# Supplementary Note: Substitutions in a Minibinder Against the Flagellar Protein FliL

## Target site and starting design

The most distinctive residue of this site was an arginine, set in a target β-strand made up largely of hydrophobic side chains and lying close to a glutamate on a neighboring strand. A binder therefore had to satisfy a positive charge while covering a greasy surface. The target was FliL, a flagellar protein from *Shewanella*, and the binder was a minibinder of 90 residues. All structures and binding effects described here were computed, not measured; they are plausible, but they remain predictions.

Target sequence: MAIGSKKIGKLSGLTMVFLAWSAGIFWVGWKSPELFGEPFTAFEPAPKVAQFYPLEKFIFSVPGKDTSHYLLLEMALKSRSDDAANIIRDADPLIKNALMKMFSQKEYEELHASHQLELLQTEAQVLLATVLTENNFSIELDDVLFTRMVIQ

Starting binder sequence: DEVPIFMYFYDLEKELPRSYVAYSRRRADGGVYEIDVYARGSVEEAAEALADLARELGYEAEIERRSDGTIVVRKRRDGRVVARYRVRRA

Folding the sequences together gives this model.
């Protein structure tokens, strides 16, 4: 048994005495009384947790090799900012306009592969973060996630 | 003859993307398109996605689940059926 780690131990130094004289007083019961079983963590500020803010569906017609395709796209913005919902609502026209411009430059071959989706999400995240900052919205945009895409 | 339909779904709770290509075979026939769709993933997800796409394009869409696991999506305009998708597992 290494000295650095004895186990153990609640009241590390002195706890070993417990057994000899727990009988009379125990009780003092170090233990948290059930009557006061409220969690202490209730008073800490909650860690910032990223939330997802869904956008309205998008429909695009995109050119392909032989024909045009219709793209249905659903996405959510991921942000830890406390006021993200308000910012996204107030900036809705800017967000929609930026995404429409980005996707208007895409072709079918750029859209239908799994690894391209990660690149597109990163492109959208960078674009939206830039547009929002340029228009004086203060938001941490953690990610842009596509939640559903159908290309027909 | 067969037309690919790319489908992508992301489960936010499991953080798990799923993507696959469904194949469709289409017959133009007397004003109603009959379309067989073979999904390699969930038949329900594929049918719901096709119905939603139809609705966004201005159609009415209905979903009927059959006992053999096939899901039929009927696409309507002005009350008339214009297309019928039969979505099956590939």
């Amino acid at each position: 048994m290494a000295i650095g780690s004895k186990k153990i131990g609640k009241l590390s130094g002195l706890t070993m005495v417990f057994l000899a004289w727990s009988a009379g007083i125990f009780w003092v019961g170090w233990k948290s009384p059930e009557l006061f079983g409220e969690p202490f963590t209730a008073f800490e500020p909650a860690p910032k947790v990223a939330q997802f803010y869904p956008l309205e569906k998008f429909i695009f017609s995109v050119p392909g090799k032989d024909t045009s395709h219709y793209l249905l796209l659903e996405m959510a913005l991921k942000s830890r900012s406390d006021d993200a919902a308000n910012i996204i609502r107030d900036a809705d026209p800017l967000i929609k306009n930026a995404l429409m411009k980005m996707f208007s430059q895409k072709e079918y071959e750029e859209l239908h592969a799994s690894h391209q989706l990660e690149l597109l999400q990163t492109e959208a995240q960078v674009l939206l973060a830039t547009v929002l900052t340029e228009n004086n919205f203060s938001i941490e945009l953690d990610d842009v996630l596509f939640t559903r895409m159908v290309i027909q | 003859d067969e037309v690919p339909i790319f489908m992508y779904f992301y489960d936010l709770e499991k953080e798990l993307p799923r993507s696959y290509v469904a194949y469709s075979r289409r017959r133009a026939d007397g004003g109603v398109y009959e379309i067989d769709v073979y999904a390699r993933g969930s038949v329900e997800e594929a049918a719901e996605a096709l119905a939603d796409l139809a609705r966004e394009l201005g159609y009415e869409a209905e979903i009927e689940r059959r006992s053999d696991g096939t899901i039929v999506v009927r696409k309507r305009r002005d009350g008339r059926v214009v297309a019928r998708y039969r979505v099956r597992r590939a």

The arginine is Arg148 and the nearby glutamate is Glu74. In the starting model, the binder's first strand ran along the target strand that holds Arg148. The backbones of binder Phe6, Tyr8 and Tyr10 hydrogen-bonded to the backbones of target Ile151, Met149 and Thr147. The binder's first helix supplied a second surface, in which Asp52 formed a salt bridge with target Arg148 and Glu56 formed one with target Lys57. This design was the first baseline. Each mutant below was compared with the baseline of its moment, which changed only when a mutant was predicted to be better.

## F6W and F9M

The F6W and F9M mutant was strongly disfavored by the calculation, and the baseline was retained. Both positions lie on the first strand. Phe6 had covered target His112, Leu117, Met149 and Ile151, while Phe9 had rested against target Arg148. The mutant could not be placed reliably on the target, so its new contacts are unknown. Methionine lacks the aromatic ring that phenylalanine offered the arginine, which may have contributed.

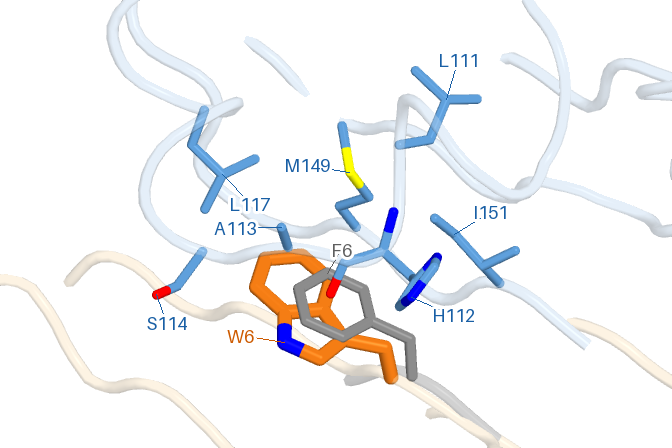
F6W, with the old side chain in gray, the new one in orange, and target residues including His112, Leu117, Met149 and Ile151 in blue. Dashes in these pictures mark polar contacts in a single prediction; the discussion ignores those that don't recur across predictions.

## Y8V, L12M and L50N

Combining Y8V, L12M and L50N was predicted to impair binding severely, and none of the three was kept. Tyr8, on the first strand, had lain against target Leu117 and Phe146. Leu12, in the loop that follows, had covered target Phe52 and Thr147, and Leu50, on the first helix, had only grazed target Gln152. No dependable binding pose emerged for the mutant. Valine is much smaller than tyrosine and probably left some of the hydrophobic surface uncovered.

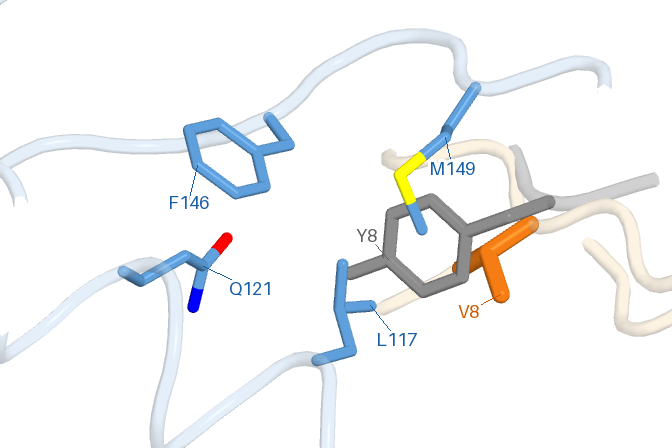
Y8V beside target Leu117, Gln121, Phe146 and Met149.

## L12A and A49R

The L12A and A49R mutant was computed to be highly unfavorable, so the baseline stood. Alanine shortened the loop side chain that had rested on target Phe52 and Thr147. On the first helix, Ala49 had made slight contact with target Leu72, Arg148 and Val150, and arginine replaced it there. The complex could not be modelled with confidence. A second positive charge near target Arg148 would be expected to repel it, although the two substitutions were not separated.

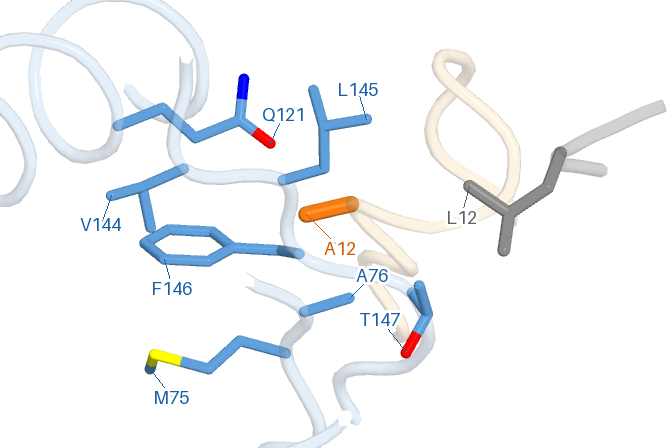
L12A laid onto the earlier design's pose, near target Phe146, Thr147 and neighboring residues.

## Y10F and E56D

Together, Y10F and E56D were predicted to destabilize the complex by a large margin, and the baseline did not change. Tyr10 had contacted target Thr147 and hydrogen-bonded to it through its backbone; phenylalanine removed only the side-chain hydroxyl. On the helix, Glu56 had covered target Lys57 and Ile59 and paired with the lysine. The predicted placement was too uncertain to show what replaced these contacts. Aspartate is shorter than glutamate and may have covered that patch less well.

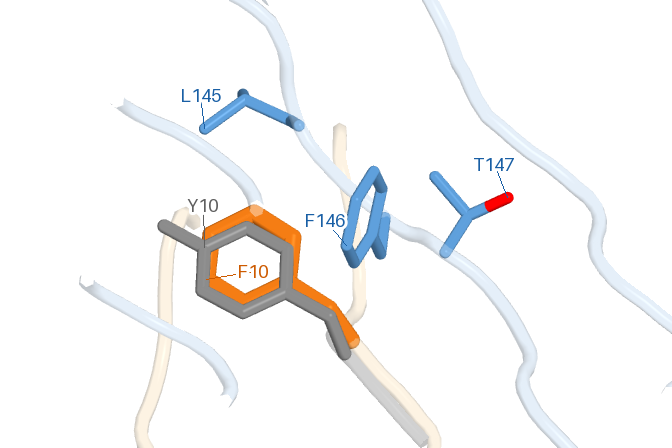
Y10F beside target Leu145, Phe146 and Thr147.

## F9L, L12V and D52P

The calculation heavily disfavored the mutant carrying F9L, L12V and D52P, which was set aside. Phe9 had rested against target Arg148, and Leu12 against target Phe52 and Thr147. Asp52 had formed a salt bridge with the same arginine, despite sitting near the like-charged target Glu74. Proline could not carry that charge. It also fits poorly within a helix, a likely source of trouble here, but the lack of a trustworthy pose left the three effects entangled.

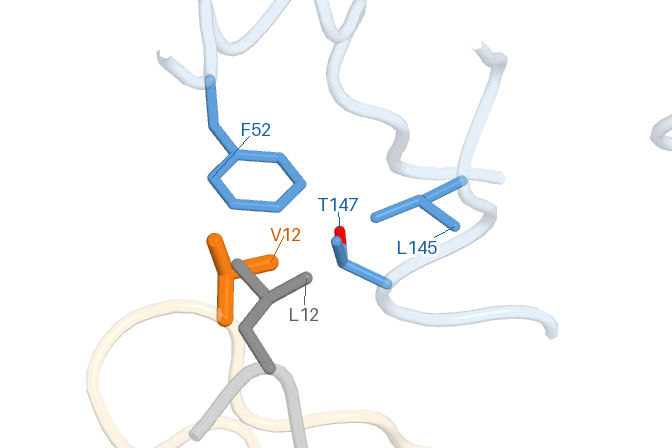
L12V beside target Phe52, Leu145 and Thr147.

## F6Y, L12R and V37I

For the F6Y, L12R and V37I mutant, a severe loss of binding was predicted, and the baseline was unchanged. Tyrosine added a hydroxyl at position 6, where phenylalanine had met target His112, Leu117, Met149 and Ile151. Val37, on the third strand, had no steady contact with the target. At position 12, arginine placed a charge where leucine had rested on target Phe52 and Thr147, a probable mismatch with the aromatic surface. The model did not settle on a credible pose.

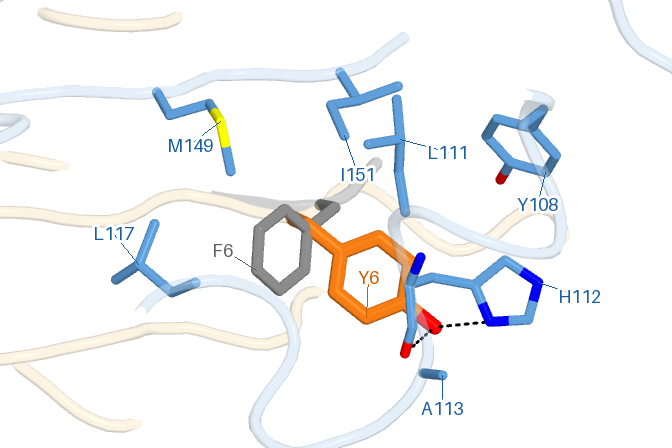
F6Y among target Tyr108, His112, Leu117, Met149, Ile151 and neighboring residues.

## F6Y, A49R and L53I

The combination of F6Y, A49R and L53I was computed to be strongly unfavorable and was not carried forward. Position 6 again exchanged phenylalanine for tyrosine in the hydrophobic patch around target Leu117 and Met149. On the helix, Leu53 had covered target Leu72 and Gln152, and isoleucine kept its hydrophobic character. Arginine at position 49 again brought a positive charge toward target Arg148, where repulsion is the likeliest difficulty. The pose was unreliable, so no single substitution could be held responsible.

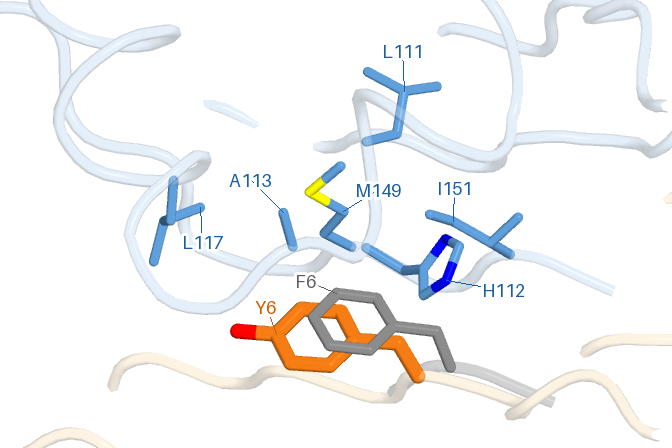
F6Y beside target His112, Leu117, Met149, Ile151 and neighboring residues.

## A49M, L53A and E56Y

The A49M, L53A and E56Y mutant was predicted to impair binding clearly, though less drastically than the mutants above, and the baseline was kept. All three positions lie on the first helix. Ala49 had touched target Arg148 lightly, Leu53 had covered target Leu72 and Gln152, and Glu56 had paired with target Lys57. Alanine at position 53 removed most of a hydrophobic side chain, which may have weakened that contact. The mutant's own contacts could not be read with confidence.

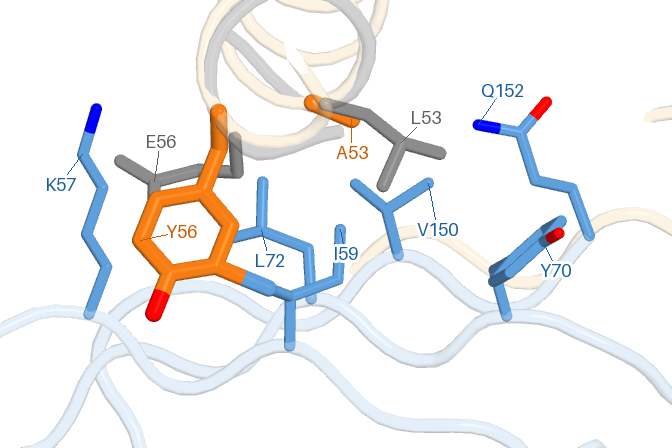
E56Y and L53A near target Lys57, Ile59, Leu72, Gln152 and neighboring residues.

## L16E and E56L

The L16E and E56L mutant was favored by the calculation, with a clear gain, and became the new baseline. Position 16, on the second strand, had no steady target contact before or after. At position 56, leucine gave up the salt bridge with target Lys57 but still lay against that lysine and target Ile59. Nearby, Ala49 now rested on target Arg148, and Leu53 reached target Ile59. Leucine probably suited the isoleucine better than a charged side chain did, though the contribution of L16E was not isolated.

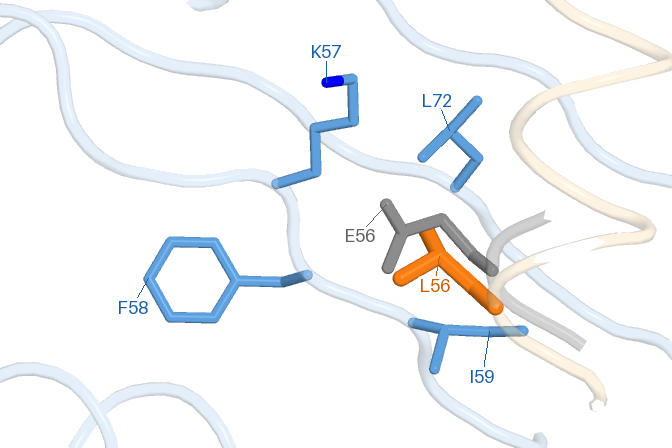
E56L beside target Lys57, Phe58, Ile59 and Leu72.

## A49S and L53I

Adding A49S and L53I was predicted to improve binding clearly, and both were carried forward. Ser49 formed a hydrogen bond to target Arg148 and also contacted target Val150. Ile53 kept the contacts with target Ile59, Leu72 and Gln152 and added Val150. Elsewhere, Ile5 gained contact with Gln152, while Phe6 lost its contacts with Leu117 and Met149, and Tyr8 lost Phe146. Serine is small, polar and uncharged, which may explain why it was tolerated beside the arginine.

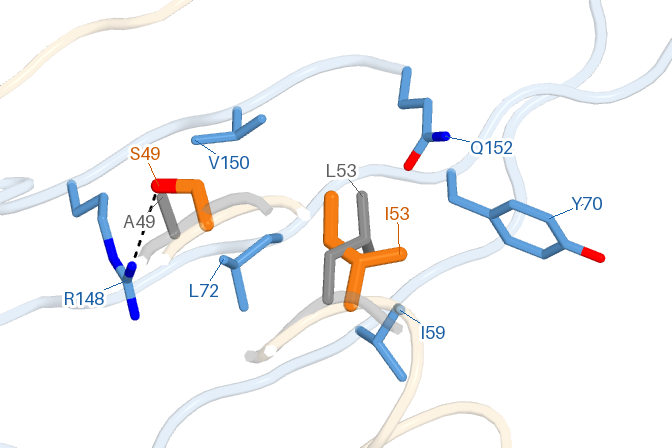
L53I and A49S near target Ile59, Leu72, Arg148, Val150, Gln152 and Tyr70.

## V21E, S24E and A39V

The V21E, S24E and A39V mutant was computed to be clearly favorable and replaced the baseline. Positions 21 and 24 lie on the second strand and position 39 on the third; none had held a steady target contact. Afterward, Glu24 just grazed target Gln152, while positions 21 and 39 remained without steady contact. The unaltered Leu50 now rested on Gln152. These small changes do not adequately explain the gain, and the three substitutions were not tested separately.

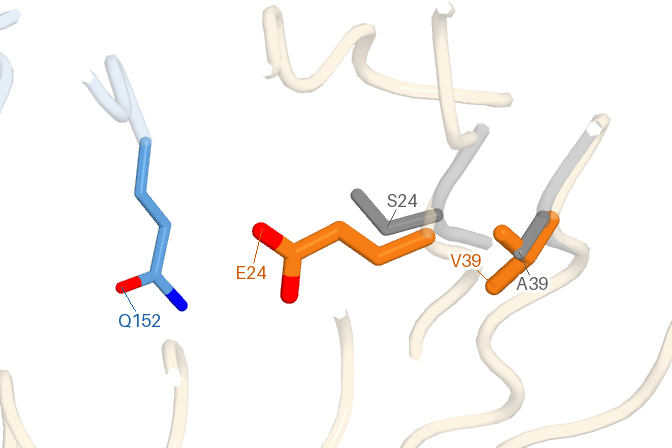
S24E and A39V, with target Gln152.

## F9E and L57I

The F9E and L57I mutant was strongly disfavored by the calculation, leaving the baseline in place. Phe9 had rested on target Arg148, and Leu57, on the helix, had covered target Ile59 and Tyr70. Glutamate offered the arginine an opposite charge but none of phenylalanine's aromatic surface, and that loss may have mattered more. Isoleucine kept position 57 hydrophobic while changing its shape. Without a reliable pose, the two effects could not be told apart.

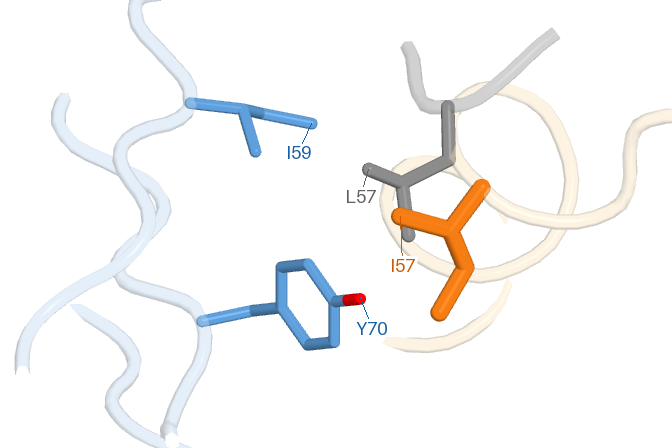
L57I beside target Ile59 and Tyr70.

## M7I, D52E and I53L

With M7I, D52E and I53L, the complex was predicted to be greatly destabilized, and the baseline remained as it was. Met7 had lain against target Val150. Asp52 had held its salt bridge with target Arg148 while close to target Glu74, and Ile53 had covered Ile59, Leu72, Val150 and Gln152. Glutamate preserved the charge on a longer side chain, which may have upset the balance between the arginine and Glu74. I53L also reversed an earlier accepted change. The resulting pose was not dependable.

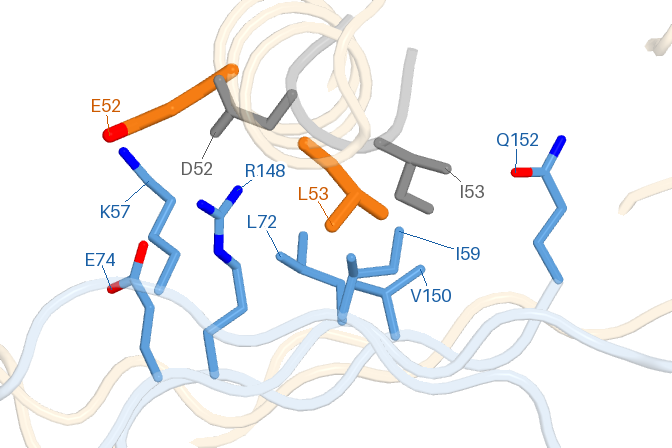
I53L and D52E laid onto the earlier design's pose, near target Ile59, Leu72, Glu74, Arg148, Val150 and neighboring residues.

## I5V and L50V

The I5V and L50V mutant was predicted to impair binding to a clear but not extreme degree, and neither substitution was retained. This complex was modelled well enough to compare. Val5 still rested against target Gln152, but at position 50 the firm contact that leucine had made with the same glutamine was reduced to a slight touch. Glu24 moved into fuller contact with it. Valine's smaller size probably cost some coverage that Glu24 did not make good.

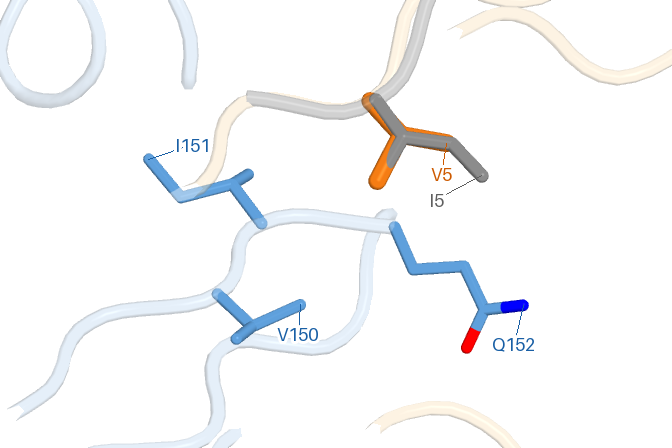
I5V beside target Val150, Ile151 and Gln152.

## L12Y, L50N and L56I

The L12Y, L50N and L56I mutant was computed to be highly unfavorable, and the baseline was kept. Leu12 had covered target Phe52 and Thr147, Leu50 had rested on target Gln152, and Leu56 had lain against target Lys57 and Ile59. Isoleucine kept position 56 hydrophobic, whereas asparagine was both smaller and more polar than leucine and may have covered the glutamine poorly. The model was too uncertain to show which change did the most harm.

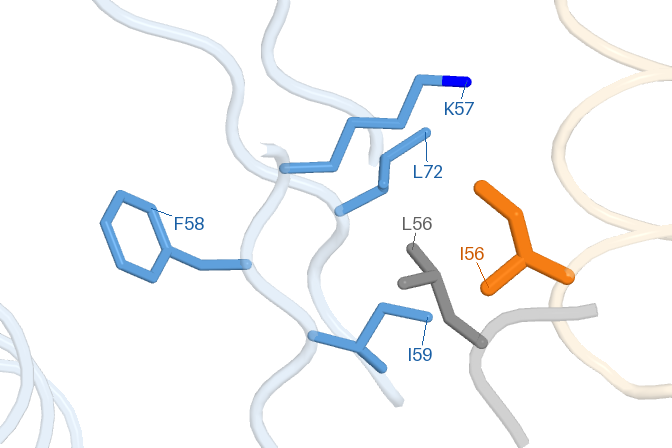
L56I beside target Lys57, Phe58, Ile59 and Leu72.

## Y8Q and L57F

Pairing Y8Q with L57F was predicted to impair binding severely, so the baseline carried on unchanged. Tyr8 had covered target Leu117 and Met149 while its backbone hydrogen-bonded to Met149. Leu57 had rested on target Ile59 and Tyr70, where phenylalanine introduced a bulkier ring. Glutamine replaced an aromatic side chain with a polar one beside two hydrophobic residues, a likely poor match. No convincing pose was available to confirm this.

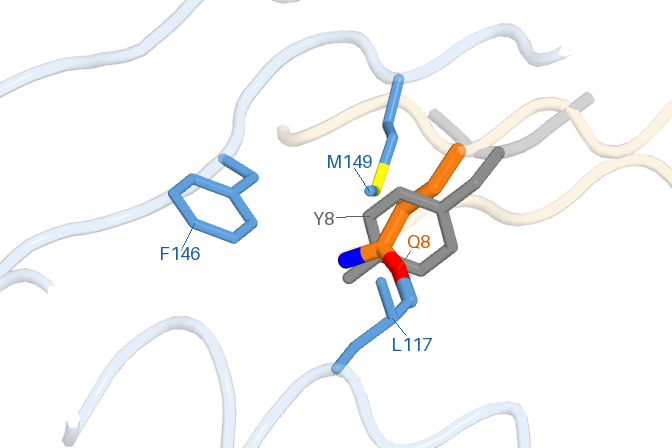
Y8Q beside target Leu117, Phe146 and Met149.

## E24S and L56E

The E24S and L56E mutant was strongly disfavored by the calculation and was not adopted. It returned both positions to their starting residues. Ser24 lost the slight touch on target Gln152. Glu56 still lay against target Lys57 and Ile59, but no salt bridge to the lysine appeared. Tyr8 lost contact with Met149, and Ile53 and Leu57 both lost Ile59, while Phe6 gained Met149. A charged side chain beside Ile59 was probably less suitable than leucine.

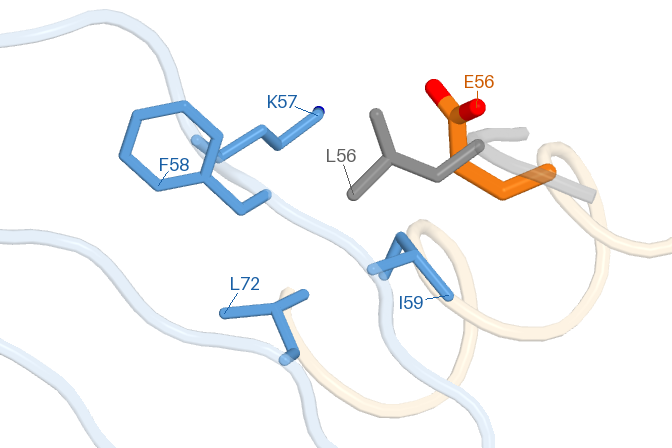
L56E beside target Lys57, Phe58, Ile59 and Leu72.

## I5L and F6W

The I5L and F6W mutant was computed to be clearly unfavorable, and the baseline stood. Leu5 maintained contact with target Gln152. Trp6 kept the backbone hydrogen bond to target Ile151 and touched more of the target than phenylalanine had, adding His112 and Met149 to Ile151. The contacts therefore do not explain the predicted loss.

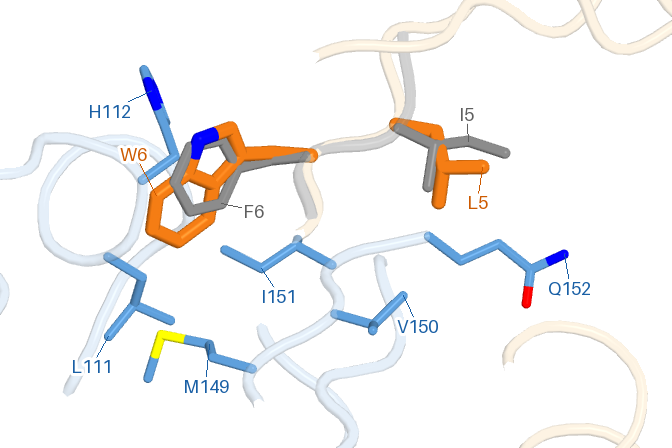
F6W and I5L near target His112, Met149, Ile151, Gln152 and neighboring residues.

## The final design

The best design overall was the baseline that carried L16E, V21E, S24E, A39V, A49S, L53I and E56L. It was predicted to bind far better than the starting design, and its interface was modelled with confidence.

Final binder sequence: DEVPIFMYFYDLEKEEPRSYEAYERRRADGGVYEIDVYVRGSVEEAAESLADIARLLGYEAEIERRSDGTIVVRKRRDGRVVARYRVRRA

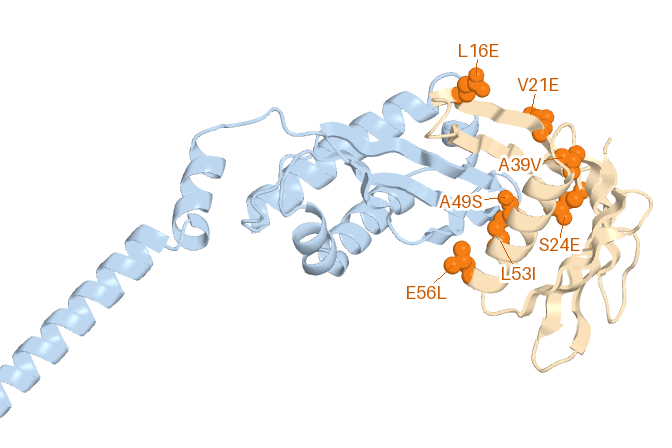
The whole final complex, with the target in pale blue, the binder in pale orange, and the side chains that differ from the starting design as orange spheres.

## What this target wants from a binder

The predictions favor a binder that pairs a strand with target residues 147 to 151 and lays a mostly hydrophobic helix alongside. Every mutant combined substitutions, so these lessons describe positions in context, not isolated effects.

On the strand, the calculations favor keeping Phe6, Tyr8, Phe9 and Tyr10. No replacement tried at these positions appeared in an improved mutant, whether aliphatic, polar or, at position 6, another aromatic. Ile5 and Met7 also held their places, and Leu12 was retained over smaller, larger and charged alternatives against target Phe52 and Thr147.

On the helix, target Arg148 was best served by Asp52 together with a small, polar Ser49. Arginine at position 49 is best avoided. Around target Ile59, Leu72 and Val150, the favored side chains were Ile53, Leu56 and Leu57. Position 56 deserves particular care: leucine did better than the glutamate that could pair with target Lys57, which suggests that hydrophobic cover mattered more there than the salt bridge. Leu50 was favored over valine or asparagine beside target Gln152.

Away from the main contacts, glutamates at positions 16, 21 and 24 and valine at 39 accompanied predicted gains, but the contacts do not show why. They are reasonable choices to keep, not established rules.